A helical minibinder against the MarR repressor

The target is MarR, a DNA-binding transcriptional repressor from Gammaproteobacteria. All structures and outcomes below are computed predictions, and none has been checked by experiment.

Target sequence: MIEMEKLPVNVDEKHSKSRLRLWLKILGVSQYIQSDLRQKFRVEFNSTLPRFDVLATLARYEEGMKMSELSTALRVSGGNVTGIIDRLIDDEFVERTVMPNDRRASCVSLTALGRKEFEVQAKAHEAWVNELLISLDDDSLHILSHQLDAIIHHVVKD

Starting binder: MTKDEIIEMYENGEISKNEELHLLIVRVQRAAGEQQSYRLDADMVYAIMKDPNDEEDLKRIAYLKEKIKEASDEFNELETAIEETLDQF

The 89-residue starting design lays its second and third helices against a mostly helical face of the target. From helix 2, Ile25, Val28 and Ala32 meet the target's Leu20, Leu24 and Leu27, respectively. Farther along, binder Asp43 forms a salt bridge with target Arg38, while Met44 and Ile48 reach the target segment from Asn80 to Arg87. From helix 3, Glu79 and Ile82 also rest on target Leu24, and Glu83 and Asp87 pair with target Arg21. Each round mutates the best design so far, the incumbent, and is judged against it.

Round 1. Mutating aspartate 43 to glutamate is predicted to be harmless but no improvement. The longer acid, on helix 2, keeps the salt bridge with target Arg38 and the contacts with Thr48 and Pro50, and adds a hydrogen bond to the backbone of target Leu49. Binder Gln36 loses its hydrogen bond to Arg38, which may offset the gain. Asp43 stays.

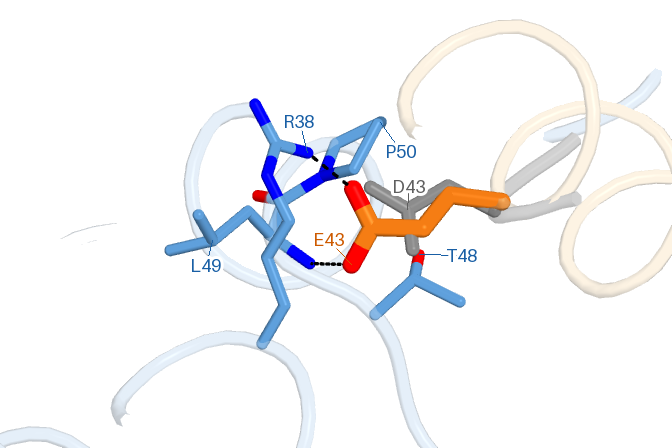
Aspartate 43 (gray) to glutamate (orange), with target Arg38, Thr48, Leu49 and Pro50 in blue. Each close-up shows one of several predicted models, with close polar atoms joined by dashes; the text goes by what most predictions agree on, which may be fewer bonds.

Round 2. Changing aspartate 43 to proline and leucine 86 to aspartate is computed to be highly unfavorable. Asp43 had paired with target Arg38, and Leu86, on helix 3, had lain against target Lys17 and Arg21. The variant cannot be placed reliably, so its contacts are unknown. Proline may distort helix 2, and aspartate offers little nonpolar surface, but the two effects cannot be separated. Both mutations are dropped.

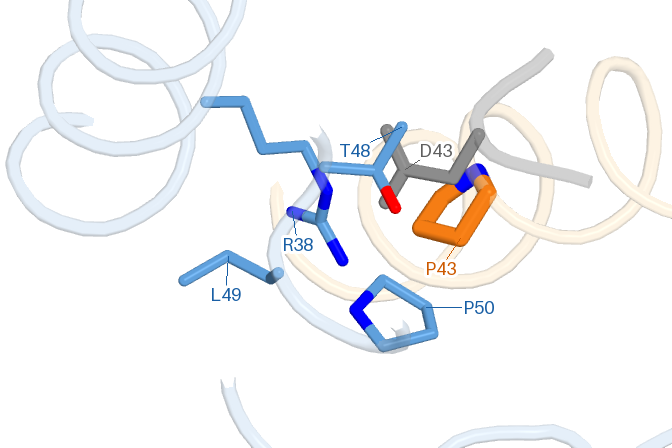
Aspartate 43 to proline, superimposed on the incumbent's pose, with target Arg38, Thr48, Leu49 and Pro50.

Round 3. The mutation of isoleucine 48 to threonine is computed to be neutral. At the end of helix 2, threonine still touches target Gly83, although the backbone hydrogen bond to target Arg87 disappears. Binder Ala47 gains contact with target Ile84, perhaps in compensation. The incumbent is unchanged.

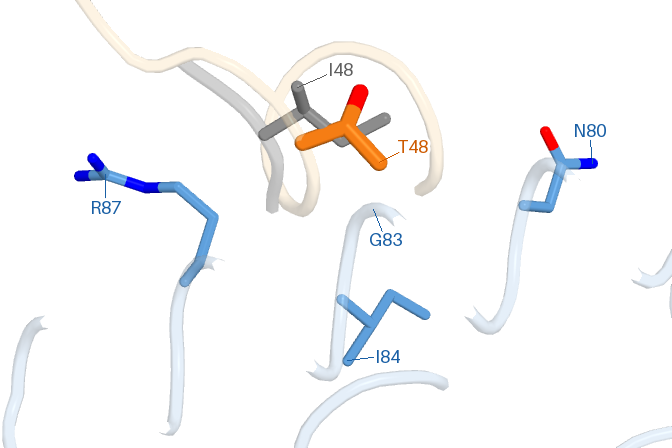
Isoleucine 48 to threonine, with target Asn80, Gly83, Ile84 and Arg87.

Round 4. With isoleucine 25 changed to phenylalanine, the design is expected to be a much stronger binder. From this helix 2 position, isoleucine reaches only target Leu20, whereas the ring lies against Leu20, Trp23 and Leu24. Elsewhere, binder Phe75 meets target Gln31, and Glu83 gains a salt bridge with target Lys25. A hydrophobic side chain without isoleucine's branch next to the backbone may suit both the helix and this nonpolar patch better. The variant becomes the incumbent.

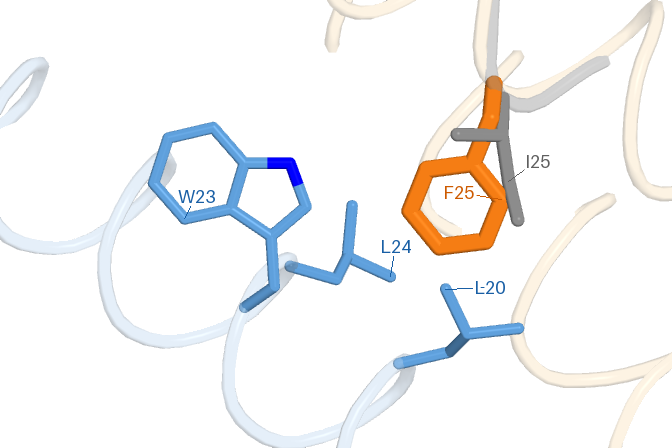
Isoleucine 25 to phenylalanine, with target Leu20, Trp23 and Leu24.

Round 5. Mutating asparagine 18 to glutamate and tyrosine 46 to arginine is predicted to make little difference. Both lie on helix 2. Glu18 turns a hydrogen bond with target Lys17 into a salt bridge but sits near the target's acidic Glu13. Arg46 touches target Arg42 as tyrosine did, now bringing two positive charges together. Attraction and repulsion may roughly cancel, and neither mutation is kept.

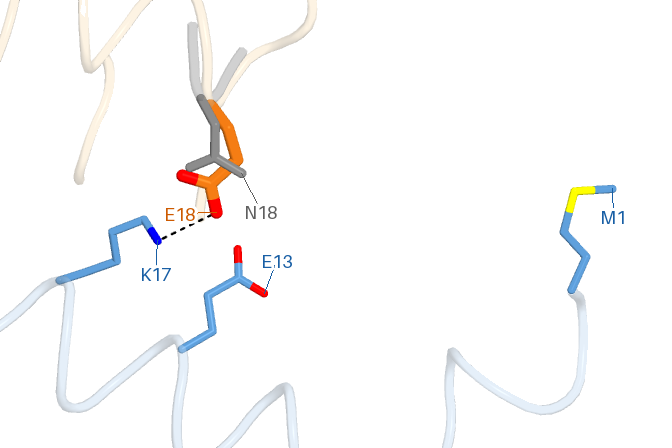
Asparagine 18 to glutamate, with target Met1, Glu13 and Lys17.

Round 6. Changing arginine 39 to valine and isoleucine 82 to phenylalanine is expected to give a weaker binder. On helix 2, valine only grazes target Arg38, against which the arginine had rested. On helix 3, Phe82 keeps the contact with target Leu24 and adds Arg21, but binder Ala32 and Phe75 lose their packing against target Gln31 and Leu27, respectively. Either the shortened side chain or the added bulk could be responsible, and both are discarded.

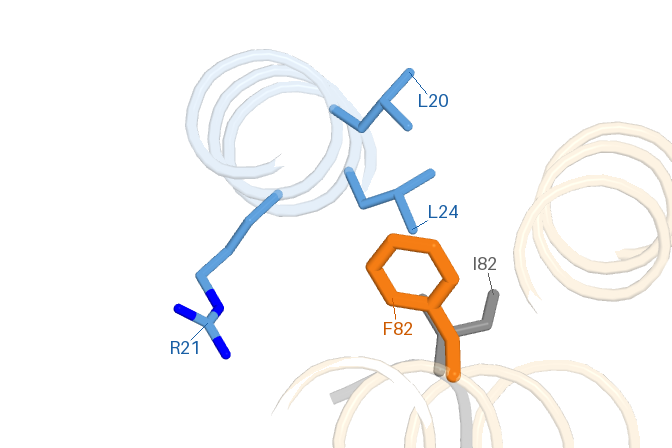
Isoleucine 82 to phenylalanine, with target Leu20, Arg21 and Leu24.

Round 7. The mutation of arginine 39 to glutamate is computed to be favorable. Glutamate preserves the contact with target Arg38 and adds a hydrogen bond to target Ser35. Replacing a positive charge with a negative one beside Arg38 probably helps, although this model shows no salt bridge between them. Glu39 joins Phe25 in the incumbent.

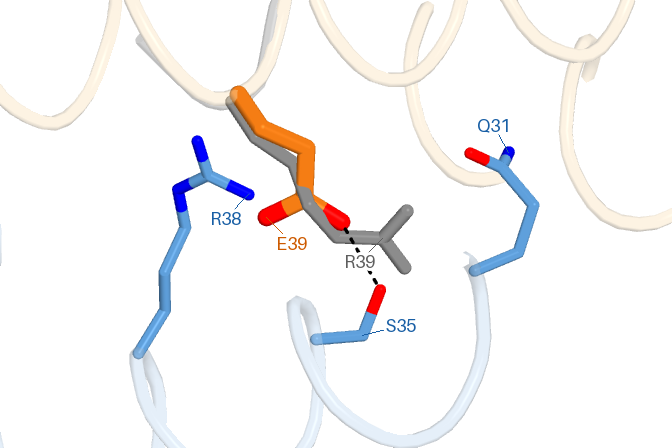
Arginine 39 to glutamate, with target Gln31, Ser35 and Arg38.

Round 8. Mutating leucine 86 to serine is predicted to be harmful. Leucine spans target Lys17 and Arg21, while serine reaches only Arg21. These basic residues have long hydrocarbon stems, which a small polar group probably covers poorly. New salt bridges from binder Glu39 and Lys50 to target Arg38 and Asp90, respectively, do not make up the difference. Leu86 is retained.

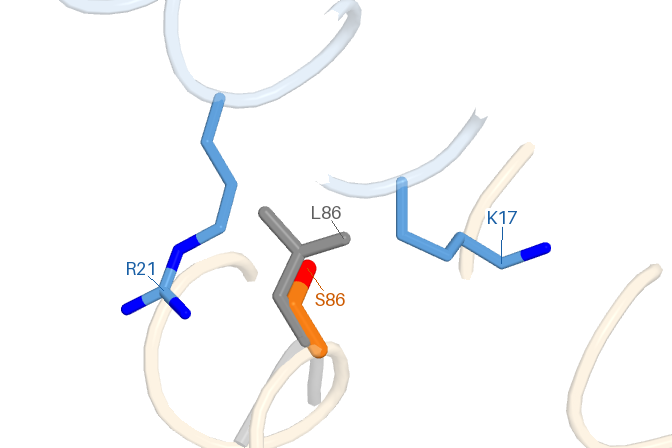
Leucine 86 to serine, with target Lys17 and Arg21.

Round 9. Changing leucine 21 to glutamine and alanine 47 to tyrosine, both on helix 2, is expected to produce a far weaker binder. Gln21 keeps leucine's contact with target Lys17 and adds a hydrogen bond. Where alanine touched only target Ile84, tyrosine also meets Arg51, Gly83 and Arg87 and hydrogen-bonds to the target backbone. However, binder Met44 and Ile48 lose contact with target Pro50 and Gly83, respectively. The ring may displace its neighbors, though Gln21 could share the blame. Neither mutation survives.

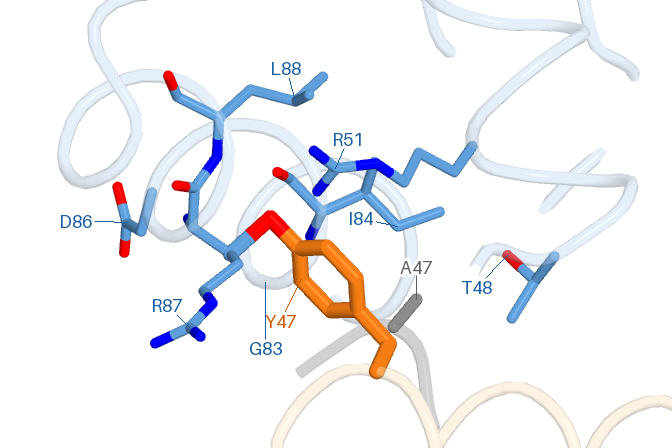
Alanine 47 to tyrosine, with target residues including Arg51, Gly83, Ile84 and Arg87.

Round 10. The mutation of glutamate 83 to leucine is predicted to be harmless, without benefit. This helix 3 position gives up salt bridges with target Arg21 and Lys25, but leucine lies against Arg21 and still touches Leu24. Nonpolar contact appears to substitute for charge pairing. The incumbent keeps Glu83.

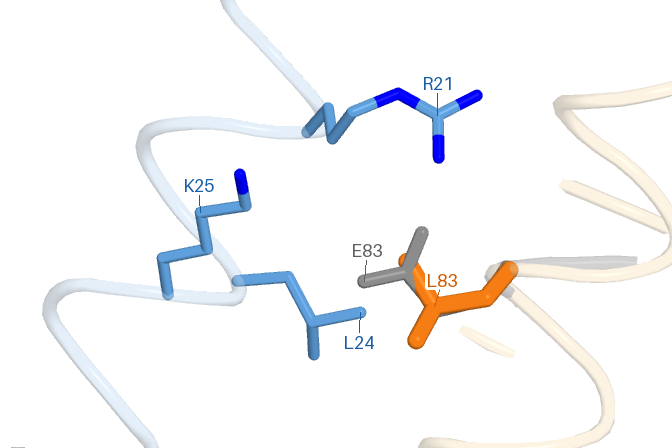
Glutamate 83 to leucine, with target Arg21, Leu24 and Lys25.

Round 11. Mutating alanine 47 to glutamate is computed to be unfavorable. Glutamate retains the contact with target Ile84, hydrogen-bonds to Thr48 and forms a salt bridge with Arg51. As with tyrosine, though, binder Met44 and Ile48 come away from target Pro50 and Gly83. The repeated loss suggests that a larger residue here makes its contacts at its neighbors' expense. Ala47 stays.

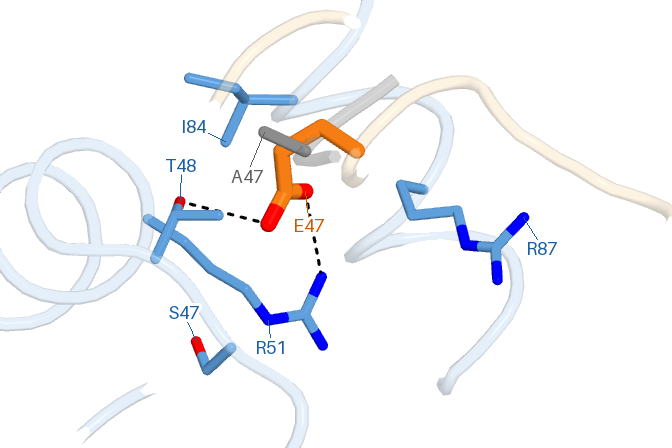
Alanine 47 to glutamate, with target Ser47, Thr48, Arg51, Ile84 and Arg87.

Round 12. With phenylalanine 25 changed to leucine, the design is expected to bind about equally well. Leucine keeps target Leu20 but loses Trp23 and Leu24, and binder Gln29 no longer hydrogen-bonds to Trp23. The ring's extra contacts therefore do not by themselves explain round 4. Leucine, like phenylalanine, lacks isoleucine's beta branch, which may matter more. Phe25 remains.

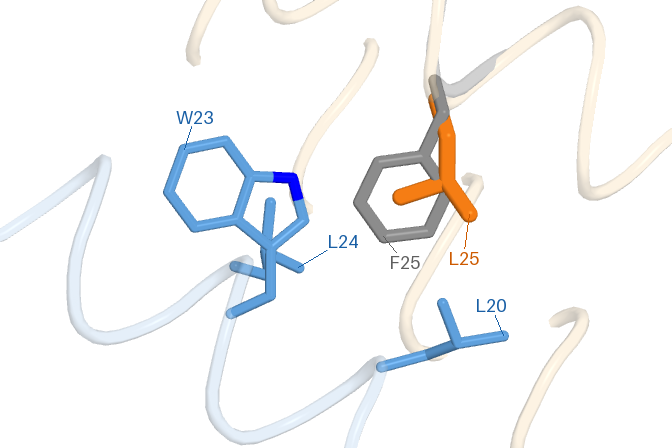
Phenylalanine 25 to leucine, with target Leu20, Trp23 and Leu24.

Round 13. Changing glutamine 29 to serine and glutamine 36 to phenylalanine, both on helix 2, is predicted to be helpful. Ser29 gives up the hydrogen bond to target Trp23 and only brushes Leu27. Phe36 forfeits hydrogen bonds to target Gln31 and Arg38 but stays against Gln34, while nearby binder Glu39 gains packing with target Ser35 and a salt bridge with Arg38. This round alone cannot assign the credit. Both mutations enter the incumbent.

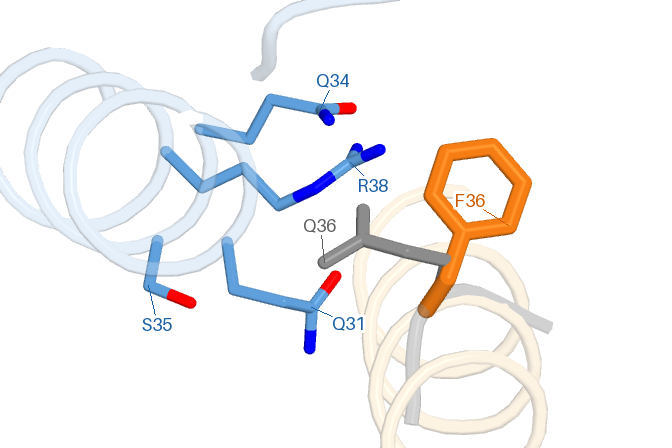
Glutamine 36 to phenylalanine, with target Gln31, Gln34, Ser35 and Arg38.

Round 14. Reverting phenylalanine 36 to glutamine is computed to be unfavorable. Glutamine hydrogen-bonds to target Gln31 instead of resting on Gln34, and target Ser35 loses both a hydrogen bond from binder Gln35 and packing from Glu39. With Ser29 held constant, this isolates a benefit of Phe36, which may seat this stretch of helix better. Phe36 is kept.

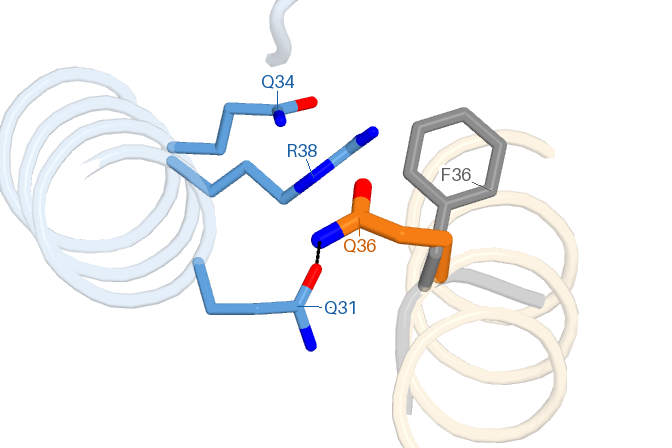
Phenylalanine 36 to glutamine, with target Gln31, Gln34 and Arg38.

Round 15. Reverting serine 29 to glutamine is computed to be neutral. In place of serine's marginal contact with target Leu27, glutamine lies against target Trp23 and restores the hydrogen bond, while binder Ala32 loses packing with target Gln31. The gain in round 13 thus seems to belong to Phe36. The incumbent retains Ser29.

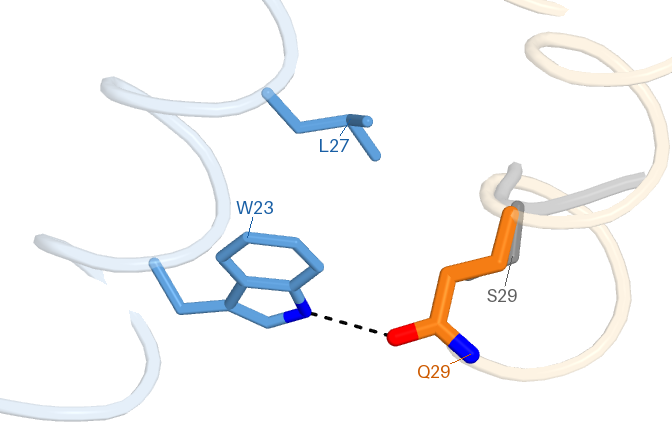
Serine 29 to glutamine, with target Trp23 and Leu27.

Round 16. Mutating glutamate 79 to lysine is predicted to be harmful. Either side chain touches target Leu24 from helix 3, but with lysine present, binder Glu83 loses its salt bridge with target Arg21 and its contact with Leu24. A positive charge probably fits poorly near this basic stretch of the target. Glu79 stays.

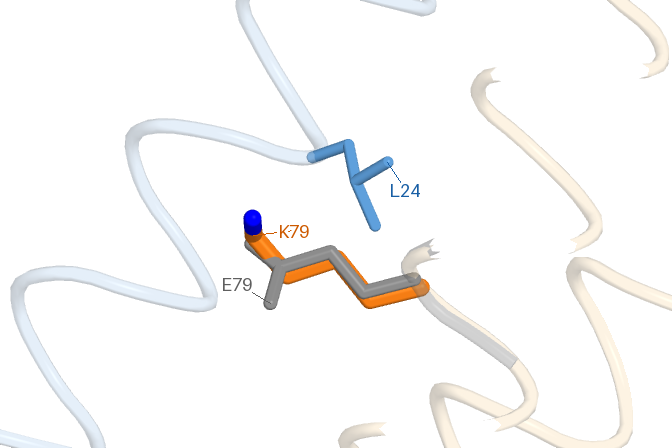
Glutamate 79 to lysine, with target Leu24.

The best design overall is the incumbent from round 13, which carries isoleucine 25 to phenylalanine, glutamine 29 to serine, glutamine 36 to phenylalanine and arginine 39 to glutamate. Its interface is modelled with confidence, and it is expected to be a much stronger binder than the start.

Final binder: MTKDEIIEMYENGEISKNEELHLLFVRVSRAAGEQFSYELDADMVYAIMKDPNDEEDLKRIAYLKEKIKEASDEFNELETAIEETLDQF

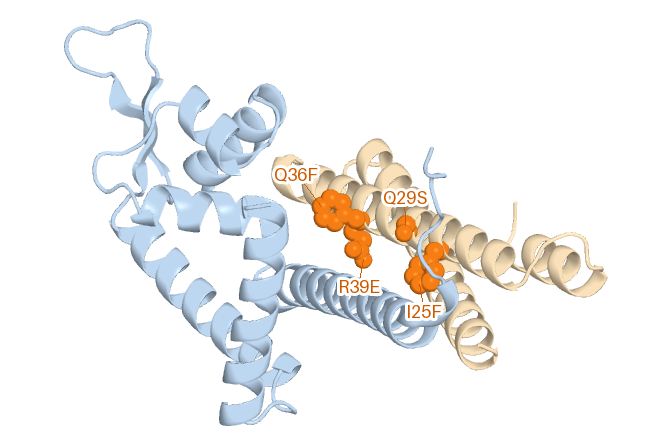
The final complex, with the target pale blue, the binder pale orange and side chains that differ from the start as orange spheres.

Against this target, the predictions favor a binder that covers the nonpolar patch around target Leu20, Trp23 and Leu24, with phenylalanine or leucine rather than isoleucine at binder position 25. They also favor phenylalanine at 36 against target Gln34, glutamate at 39 beside target Ser35 and Arg38, a small alanine at 47 against target Ile84, and leucine at 86 across target Lys17 and Arg21. Binder position 79 does better with glutamate than lysine, and 43 pairs with target Arg38 as either acid. Positions 29, 48 and 83 tolerate the alternatives tried.

The predictions argue against positive charge at binder positions 39 and 79, a small polar residue at 86, added bulk at 47 and, less certainly, proline at 43. They give little reward for new hydrogen bonds or salt bridges that come at the cost of neighboring packing.